# A helical minibinder against a MaoC-like domain

The starting design is an 85-residue minibinder with three helices, set against a MaoC-like domain-containing protein from Pseudomonadota.

Target sequence: MSHAPLKPGAAFAFRKTMTVAEQAMFTGISGNLGGLYVDAVRARKAGASNMVAFELAVGGLATTCLSQLGGPTRRIGSIALNFAAPVIVGESVEAKAEIVSVAGEEAVCRVTCTLSPSGATVVDGTATLVPFTKA

Starting binder sequence: GGSSEEDEELSEQLVQDLIRKFLKILFDFINDPGKDPKKTKKKMRKAAKKAVKKARKLGLSEETIERINENRKIKEQAVDEIAAQ

Here is the predicted structure of the unmutated complex.
Amino acid sequence: MSHAPLKPGAAFAFRKTMTVAEQAMFTGISGNLGGLYVDAVRARKAGASNMVAFELAVGGLATTCLSQLGGPTRRIGSIALNFAAPVIVGESVEAKAEIVSVAGEEAVCRVTCTLSPSGATVVDGTATLVPFTKA
Amino acid sequence: GGSSEEDEELSEQLVQDLIRKFLKILFDFINDPGKDPKKTKKKMRKAAKKAVKKARKLGLSEETIERINENRKIKEQAVDEIAAQ
């Protein structure tokens, strides 16, 4: 199968505001009813200014970038994320992925999520792009 | 009237049950081709009203009431955001 070319240094960015609708959707997906994420009164009592955006929902913005870099015939093979700082619901986040090395039809990528407009890093990590292979 | 620990357990269960009910209402709205945000928010308000009544009957804290009402407002906002998409 022929796959889109992978080039070291290729990058893609994606920006989105973390909304209460998306928070509720991720609650439904994950089943996570943790007070920081679903209960603004509890979150404020714990010291947050509002509900905390789900870490994997924030990190999930990077998967948009990874899919753009990998093209239609690759999938994420692995992803490892550090959640360096919380994101508050209502904040805007910019995800970025960059190909840092290529081996055959696979790539290693660096991923970040930063708050917009401050530029503060909230997620940092790595991922791999691999050909989709149906057995 | 129970112990402080017992009241906290009752509050957590009541609020979590309400959140689960709100999520069902919200996902029914998301999946409904005829999307009616006004009707959906009315269902959420009815559920919250029942939960407030139960909390007061059980003698639960005003914080529990605040959690119920704040959660309703947030889920109604979620309905409005989805409707605007």

Helices 1 and 3 of the binder meet the target. At one end, binder Leu23, Phe27, Ile30, Ala78 and Ile82 cover a largely nonpolar target helix running from Val20 to Gly28. In the middle, binder Asn71 hydrogen-bonds to the backbone of target Val38. At the other end lies a charged patch, where binder Glu8 and Glu12 pair with target Arg42, binder Arg67 with target Asp39, and binder Glu63 with target Lys45.

Nothing here has been measured: every structure and every effect is a prediction. All changes are made in the binder, each variant being built on the best design so far and compared with it.

## The nonpolar helix and its neighbouring loop

Changing Leu23 to Ala, Asn71 to Ile, Lys75 to Phe and Ala78 to Leu seems, in the prediction, to hurt binding. The variant has no reliable placement on the target. Alanine offers less than the leucine that touched target Ala24 and Thr27, and isoleucine cannot supply the side-chain hydrogen bond to target Val38. Phenylalanine and leucine also add bulk near target Ala24, Val20 and Ala21. Any of these could contribute, and the starting design stays.

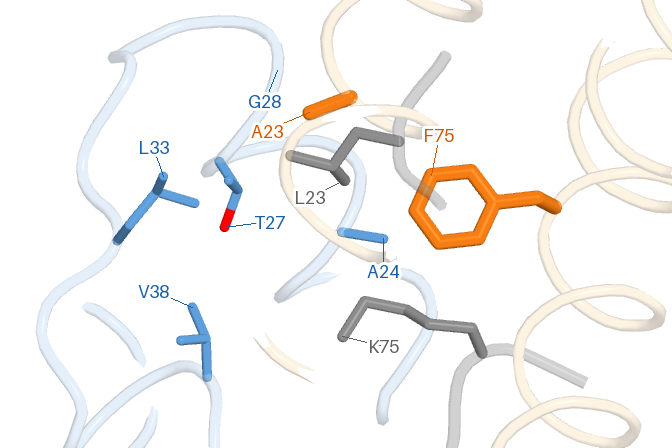
Leu23 to Ala and Lys75 to Phe near target Ala24, Thr27, Gly28, Leu33 and Val38, with old side chains gray, new ones orange and target residues blue. Here and below, any dashes link polar atoms that lie close in one sampled model; a bond that most other predictions lack is treated as absent in the text.

Grafting Gln16 to Lys onto the starting design improves its predicted grip. Both side chains lie against Leu33 in a target loop, and binder Ile19 now reaches target Val38. Lysine's long hydrocarbon stem may suit the leucine while leaving its charge in water. Lys16 is carried forward.

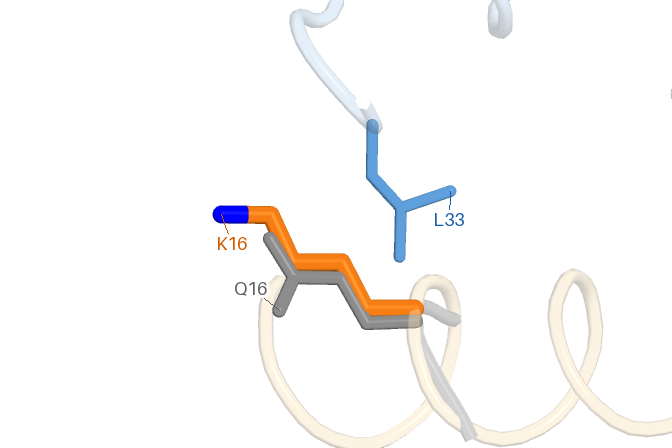
Gln16 to Lys beside target Leu33.

## The charged patch

Carrying Glu8 to Phe, the binder is impaired in predicted binding. The glutamate formed a salt bridge with target Arg42, and the variant cannot be placed with confidence. An aromatic ring can stack on arginine, but here it apparently makes a poor substitute for a negative charge. Glu8 stays.

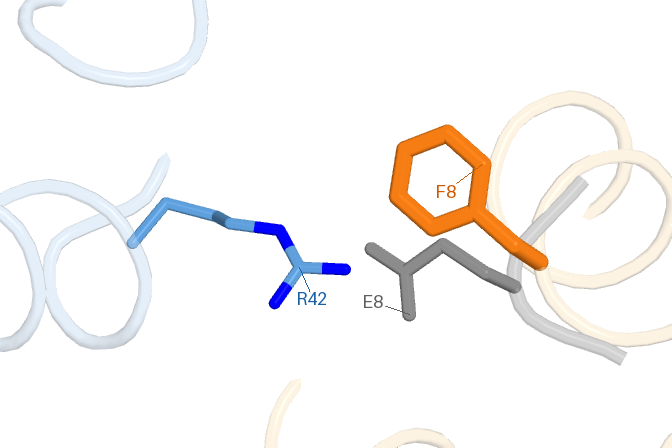
Glu8 to Phe beside target Arg42.

All told, the Glu12 to Asp variant is expected to bind more strongly. The salt bridge with target Arg42 survives, while binder Arg67 loses some close packing with target Asp39. The shorter acid may hold the arginine in a better position, though the contacts do not explain the gain. Asp12 is kept.

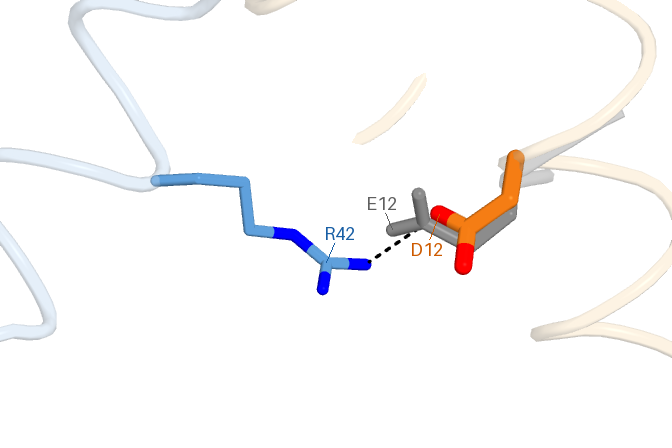
Glu12 to Asp beside target Arg42.

Changing Lys16 to Arg, Arg67 to Gln, Asn71 to Asp and Glu81 to Asp severely compromises predicted affinity. No dependable complex emerges. Glutamine gives up the salt bridge with target Asp39, and Asp71 replaces a hydrogen-bond donor with an acid close to that same aspartate. Asp81 has less reach toward the backbone of target Ala21, and Arg16 alters the group beside target Leu33. The effects cannot be separated, and the set is dropped.

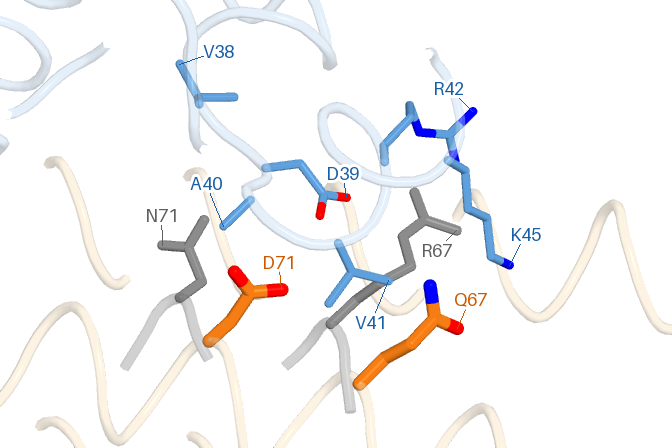
Arg67 to Gln and Asn71 to Asp near target Val38, Asp39, Ala40, Val41, Arg42 and Lys45.

## The face around target Ala24

With Gly2 to Leu, Leu26 to Phe, Asn71 to Gln and Lys75 to Tyr, the modelled interaction gains greatly in strength. Leu26 only grazed target Ala24, whereas phenylalanine spreads across target Ala21, Ala24 and Met25. Small alanine side chains leave room for a broad ring, which plausibly explains part of the gain. Tyr75 keeps the contact with target Ala24, Gln71 keeps the hydrogen bond to target Val38, and Leu2 has no lasting contact.

Nearby, binder Leu23 trades target Ala24 for Gly28, and target Val20 loses binder Ile74 but gains packing and a backbone hydrogen bond from binder Glu81. All four changes go forward and share the credit.

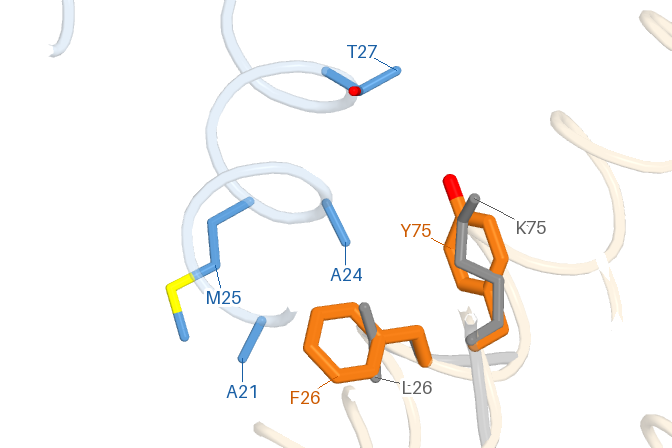
Leu26 to Phe and Lys75 to Tyr near target Ala21, Ala24, Met25 and Thr27.

## Salt bridges and backbone contacts

Changing Glu63 to Gln seems, by computation, to hurt binding badly. The salt bridge with target Lys45 disappears, and glutamine merely brushes target Val41 and Arg42. The two side chains are almost the same shape, so the loss points to the charge itself. Glu63 stays.

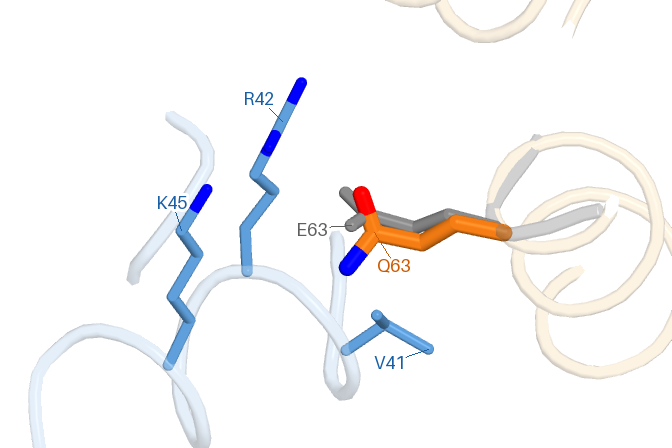
Glu63 to Gln near target Val41, Arg42 and Lys45.

Grafting Asp12 to Tyr, Ile30 to Leu, Glu70 to Ala and Glu81 to Ile onto the best design so far greatly loosens its predicted grip. Tyr12 exchanges the salt bridge with target Arg42 for packing against that residue and Gly35, plus hydrogen bonds to the target backbone at Leu33 and Gly35. Leu30 and Ala70 lose touch with target Met25 and Val41, respectively. Ile81 still meets target Ala21 but cannot make the glutamate's hydrogen bonds.

The charged patch also rearranges: target Lys45 passes from binder Glu63 to Glu8, and binder Glu9 picks up target Arg42. The new contacts apparently fail to repay the losses, and the variant is set aside.

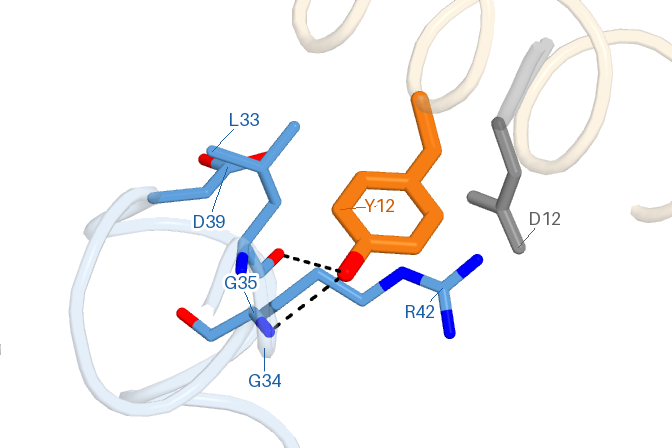
Asp12 to Tyr near target Leu33, Gly34, Gly35, Asp39 and Arg42.

Carrying Glu8 to Gln, Leu23 to Asp, Phe26 to Ile and Glu81 to Leu, the binder is heavily impaired in predicted binding. Its position becomes uncertain. The changes remove a charge beside target Arg42, introduce one where leucine covered target Thr27 and Gly28, and take away the ring over target Ala24. Leu81 also cannot accept hydrogen bonds from target Val20 and Ala21, whose backbone NH groups, near the start of a helix, are natural partners for a carboxylate. None of the changes is kept.

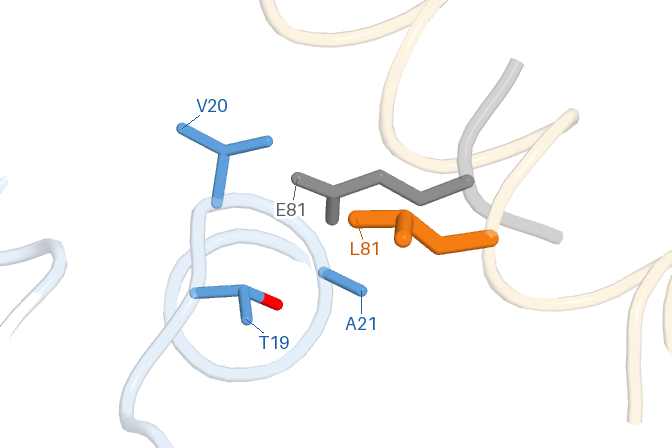
Glu81 to Leu near target Thr19, Val20 and Ala21.

All told, the Gln71 to Pro variant is expected to bind far more weakly. The hydrogen bond to target Val38 is lost, and proline probably distorts helix 3. In keeping with that, binder Glu63, Glu66 and Arg67 lose contacts with target Lys45, Val41 and Arg42, respectively. Binder Glu8 takes over target Lys45, while binder Asp12 comes close to the like charge of target Asp39. Gln71 stays.

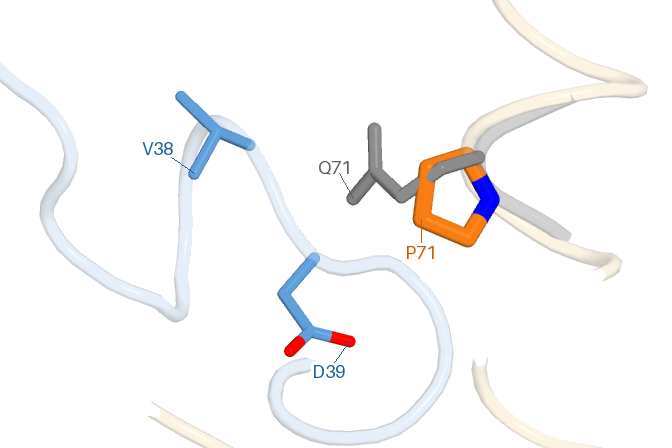
Gln71 to Pro near target Val38 and Asp39.

## Side-chain size over target Ala21 and Met25

Changing Ile19 to Tyr, Phe26 to Leu, Ile30 to Ala and Ala78 to Leu sharply compromises predicted affinity. The model finds no convincing arrangement. Positions 26 and 30 shrink where they covered target Met25, while positions 19 and 78 grow where they already touched target Val38 and the Val20–Ala21 pair. Gaps and crowding may both be involved, and the set is discarded.

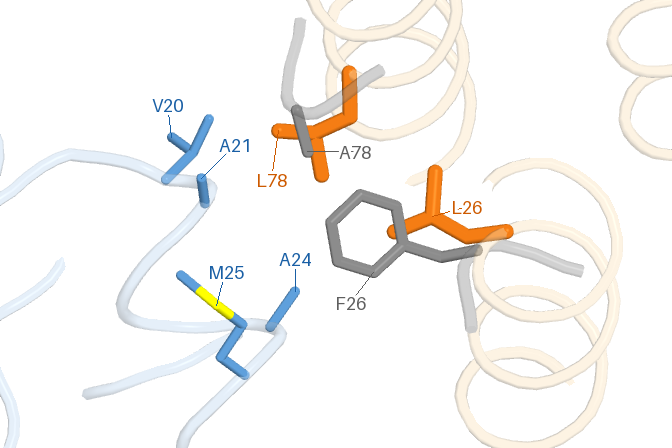
Ala78 to Leu and Phe26 to Leu near target Val20, Ala21, Ala24 and Met25.

With Phe26 to Val, the modelled interaction loses much of its strength. Valine makes no lasting contact where the ring covered target Ala21, Ala24 and Met25. Binder Leu23 regains target Ala24, but binder Glu81 loses its packing against target Val20. This single change shows that position 26 matters, probably because a large side chain is needed to span the gap. Phe26 stays.

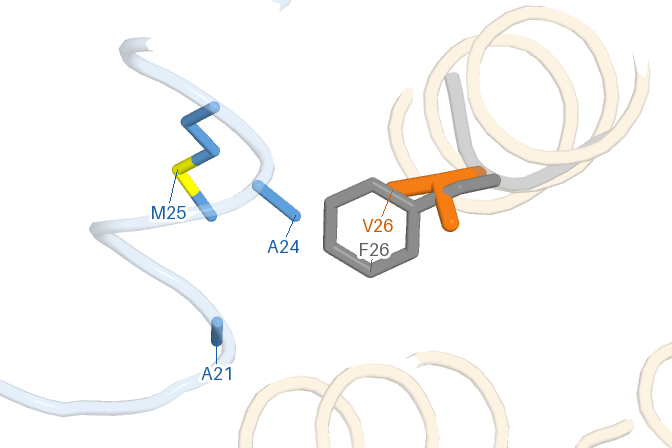
Phe26 to Val near target Ala21, Ala24 and Met25.

## Along the two contacting helices

Changing Val15 to Phe, Arg20 to Met, Glu63 to Lys and Ala78 to Tyr seems, in the model, to hurt binding severely. No trustworthy placement is found. Lys63 reverses a charge that paired with target Lys45, and merely neutralizing it was already costly. Tyr78 may crowd target Val20 and Ala21. The roles of Phe15 near target Asp39 and Met20 near target Leu33 are unresolved, and the variant is dropped.

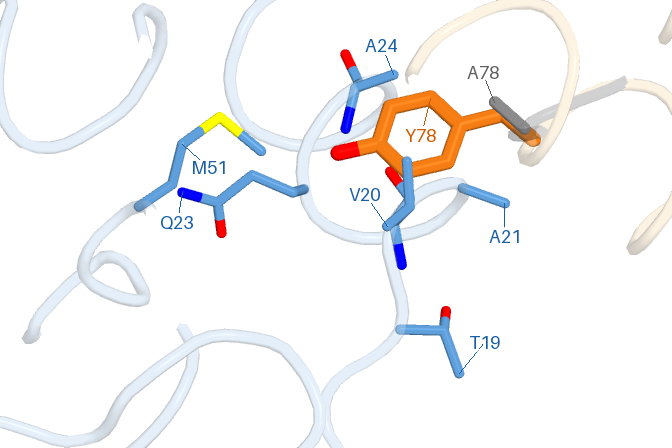
Ala78 to Tyr, with the variant laid onto the earlier design's pose, near target Thr19, Val20, Ala21, Gln23, Ala24 and Met51.

Grafting Arg20 to Pro, Glu66 to Asn, Gln71 to Arg and Gln77 to Val onto the best design so far greatly loosens its predicted grip. The complex is poorly defined. Proline may disrupt helix 1 where arginine lay against target Leu33. Asn66 and Val77 shorten side chains that reached target Val41 and Val20, and Arg71 may be too long for the bond to target Val38. None is retained.

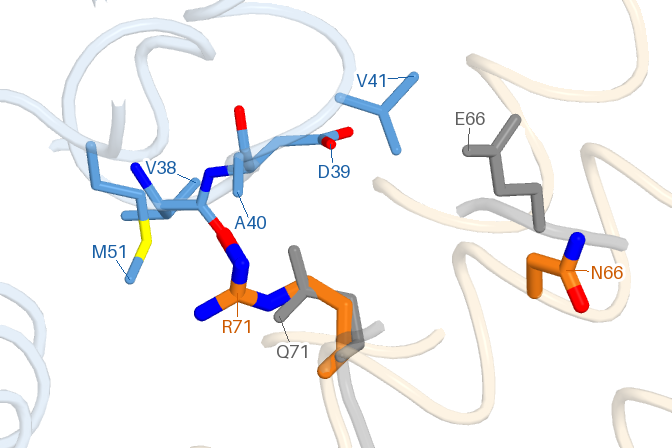
Gln71 to Arg and Glu66 to Asn near target Val38, Asp39, Ala40, Val41 and Met51.

Carrying Ile30 to Leu, Lys38 to Glu, Val52 to Leu and Ile82 to Val, the binder is improved in predicted binding. Leu30 maintains the contact with target Met25, unlike in its earlier combination, while Val82 only skims target Ala21 and Met25, which isoleucine covered. Binder Glu38 and Leu52 lie in helix 2, with no persistent target contact. They might help the binder's own fold, but the contacts leave the gain unexplained. All four changes are carried forward.

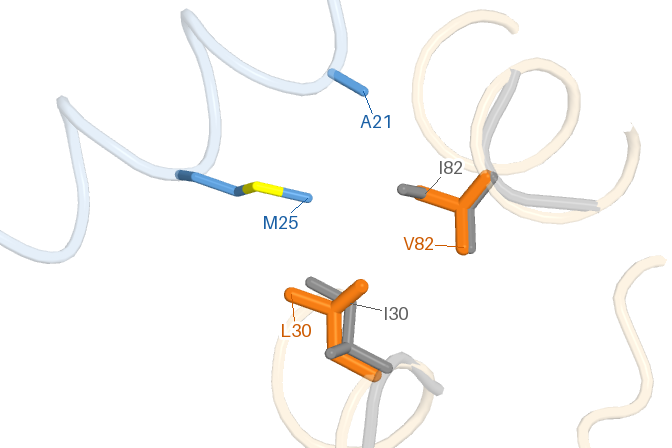
Ile82 to Val and Ile30 to Leu near target Ala21 and Met25.

All told, the variant with Lys16 to Leu, Phe27 to Leu, Glu66 to Lys and Gln71 to Met is expected to bind far more weakly. Leu16 and Lys66 still meet target Leu33 and Val41, though Lys66 adds positive charge near a basic patch. Leu27 loses target Met25 and hardly reaches Gly28, where the absence of a side chain leaves room for a ring. Met71 rests against target Asp39 without the hydrogen bond to Val38. These lost contacts are plausible causes, and the set is not kept.

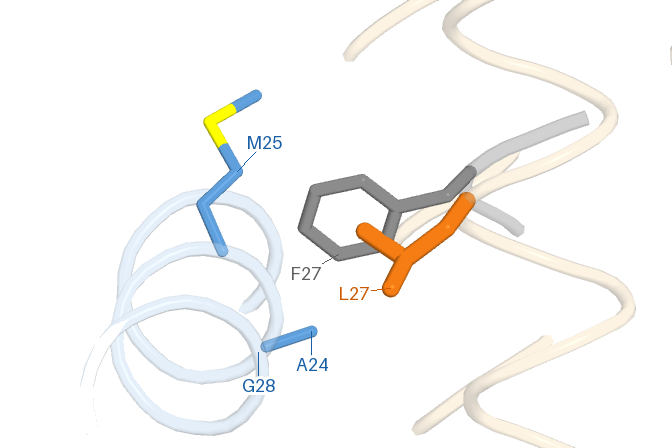
Phe27 to Leu near target Ala24, Met25 and Gly28.

## The periphery and the central hydrogen bond

The Ser4 to Pro change leaves predicted affinity about the same. Neither residue holds on to the target, and proline is generally easier to accommodate at the start of a helix than within it. Ser4 stays.

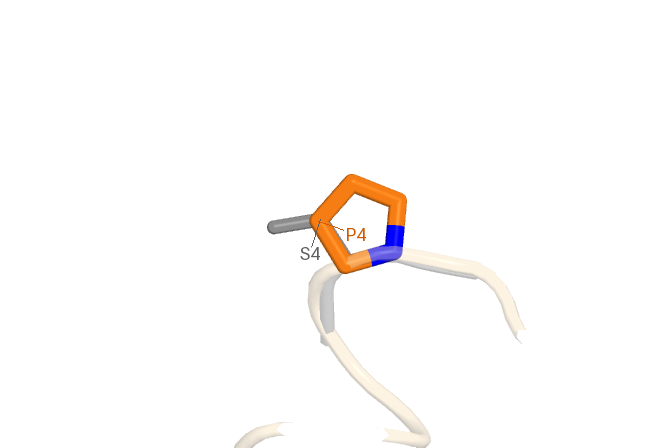
Ser4 to Pro, with no target residue close enough to be drawn.

With Lys35 to Ala, the modelled interaction keeps roughly the strength of the best design so far. This binder loop position has no regular contact with the target before or after, so its charge appears dispensable. The change is not adopted.

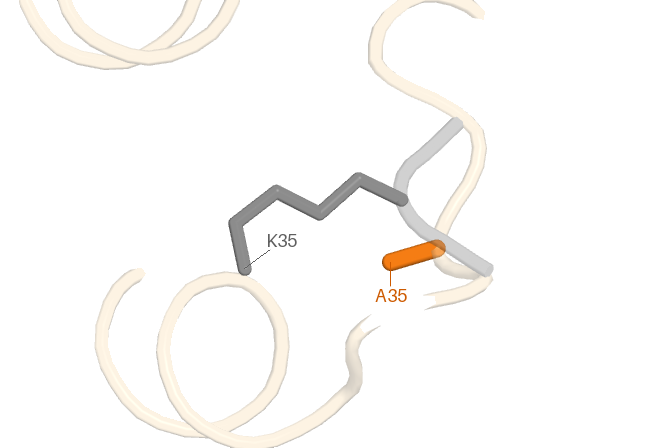
Lys35 to Ala, with no target residue close enough to be drawn.

Changing Gln71 to Glu seems, in the prediction, to hurt binding. The hydrogen bond to the backbone of target Val38 disappears, and a negative charge now sits near target Asp39. Because shape hardly changes, loss of the amide donor and charge repulsion are the likely reasons. Gln71 stays.

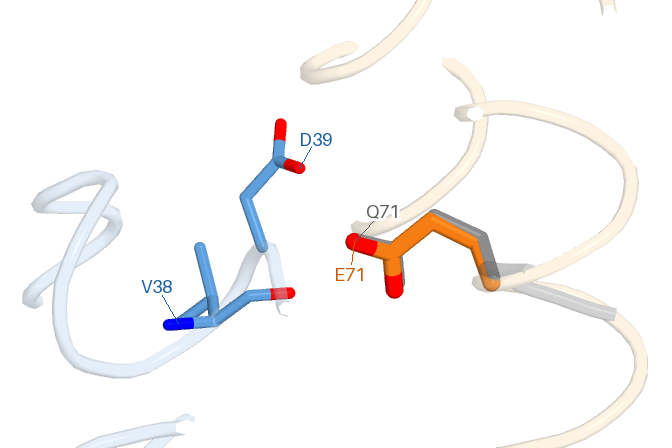
Gln71 to Glu near target Val38 and Asp39.

## What the target favors

The best design overall carries Leu2, Asp12, Lys16, Phe26, Leu30, Glu38, Leu52, Gln71, Tyr75 and Val82 in place of the starting residues. It is predicted to bind far better than the start, with a confidently modelled interface.

Final binder sequence: GLSSEEDEELSDQLVKDLIRKFLKIFFDFLNDPGKDPEKTKKKMRKAAKKALKKARKLGLSEETIERINEQRKIYEQAVDEVAAQ

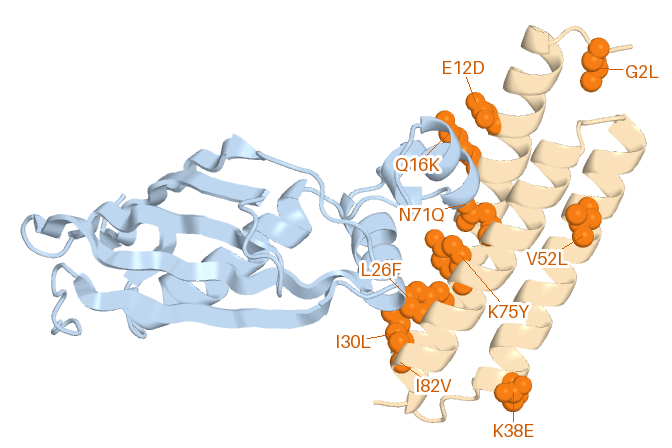
The whole final complex, with the target pale blue, the binder pale orange and the side chains that differ from the start shown as orange spheres.

The predictions favor broad nonpolar cover over target Ala21, Ala24, Met25 and Gly28. Binder Phe26 has the clearest support, accompanied by Leu23, Phe27, Leu30 and Tyr75. Binder position 78 probably needs to stay small, although larger residues there appear only in combinations.

Facing target Arg42 and Lys45, the predictions favor acids at binder positions 8, 12 and 63, with aspartate preferred to glutamate at 12. In the final model, binder Arg67 pairs with target Asp39 and binder Glu70 with target Arg44. Beside target Leu33, binder position 16 fares better with lysine than with glutamine.

The target backbone is best served by a neutral amide at binder position 71, bonding to Val38, and probably by glutamate at binder position 81, bonding to Val20 and Ala21. The predictions argue against removing the acids that face the basic patch, shrinking the ring at binder position 26, and putting an acid or a proline at binder position 71.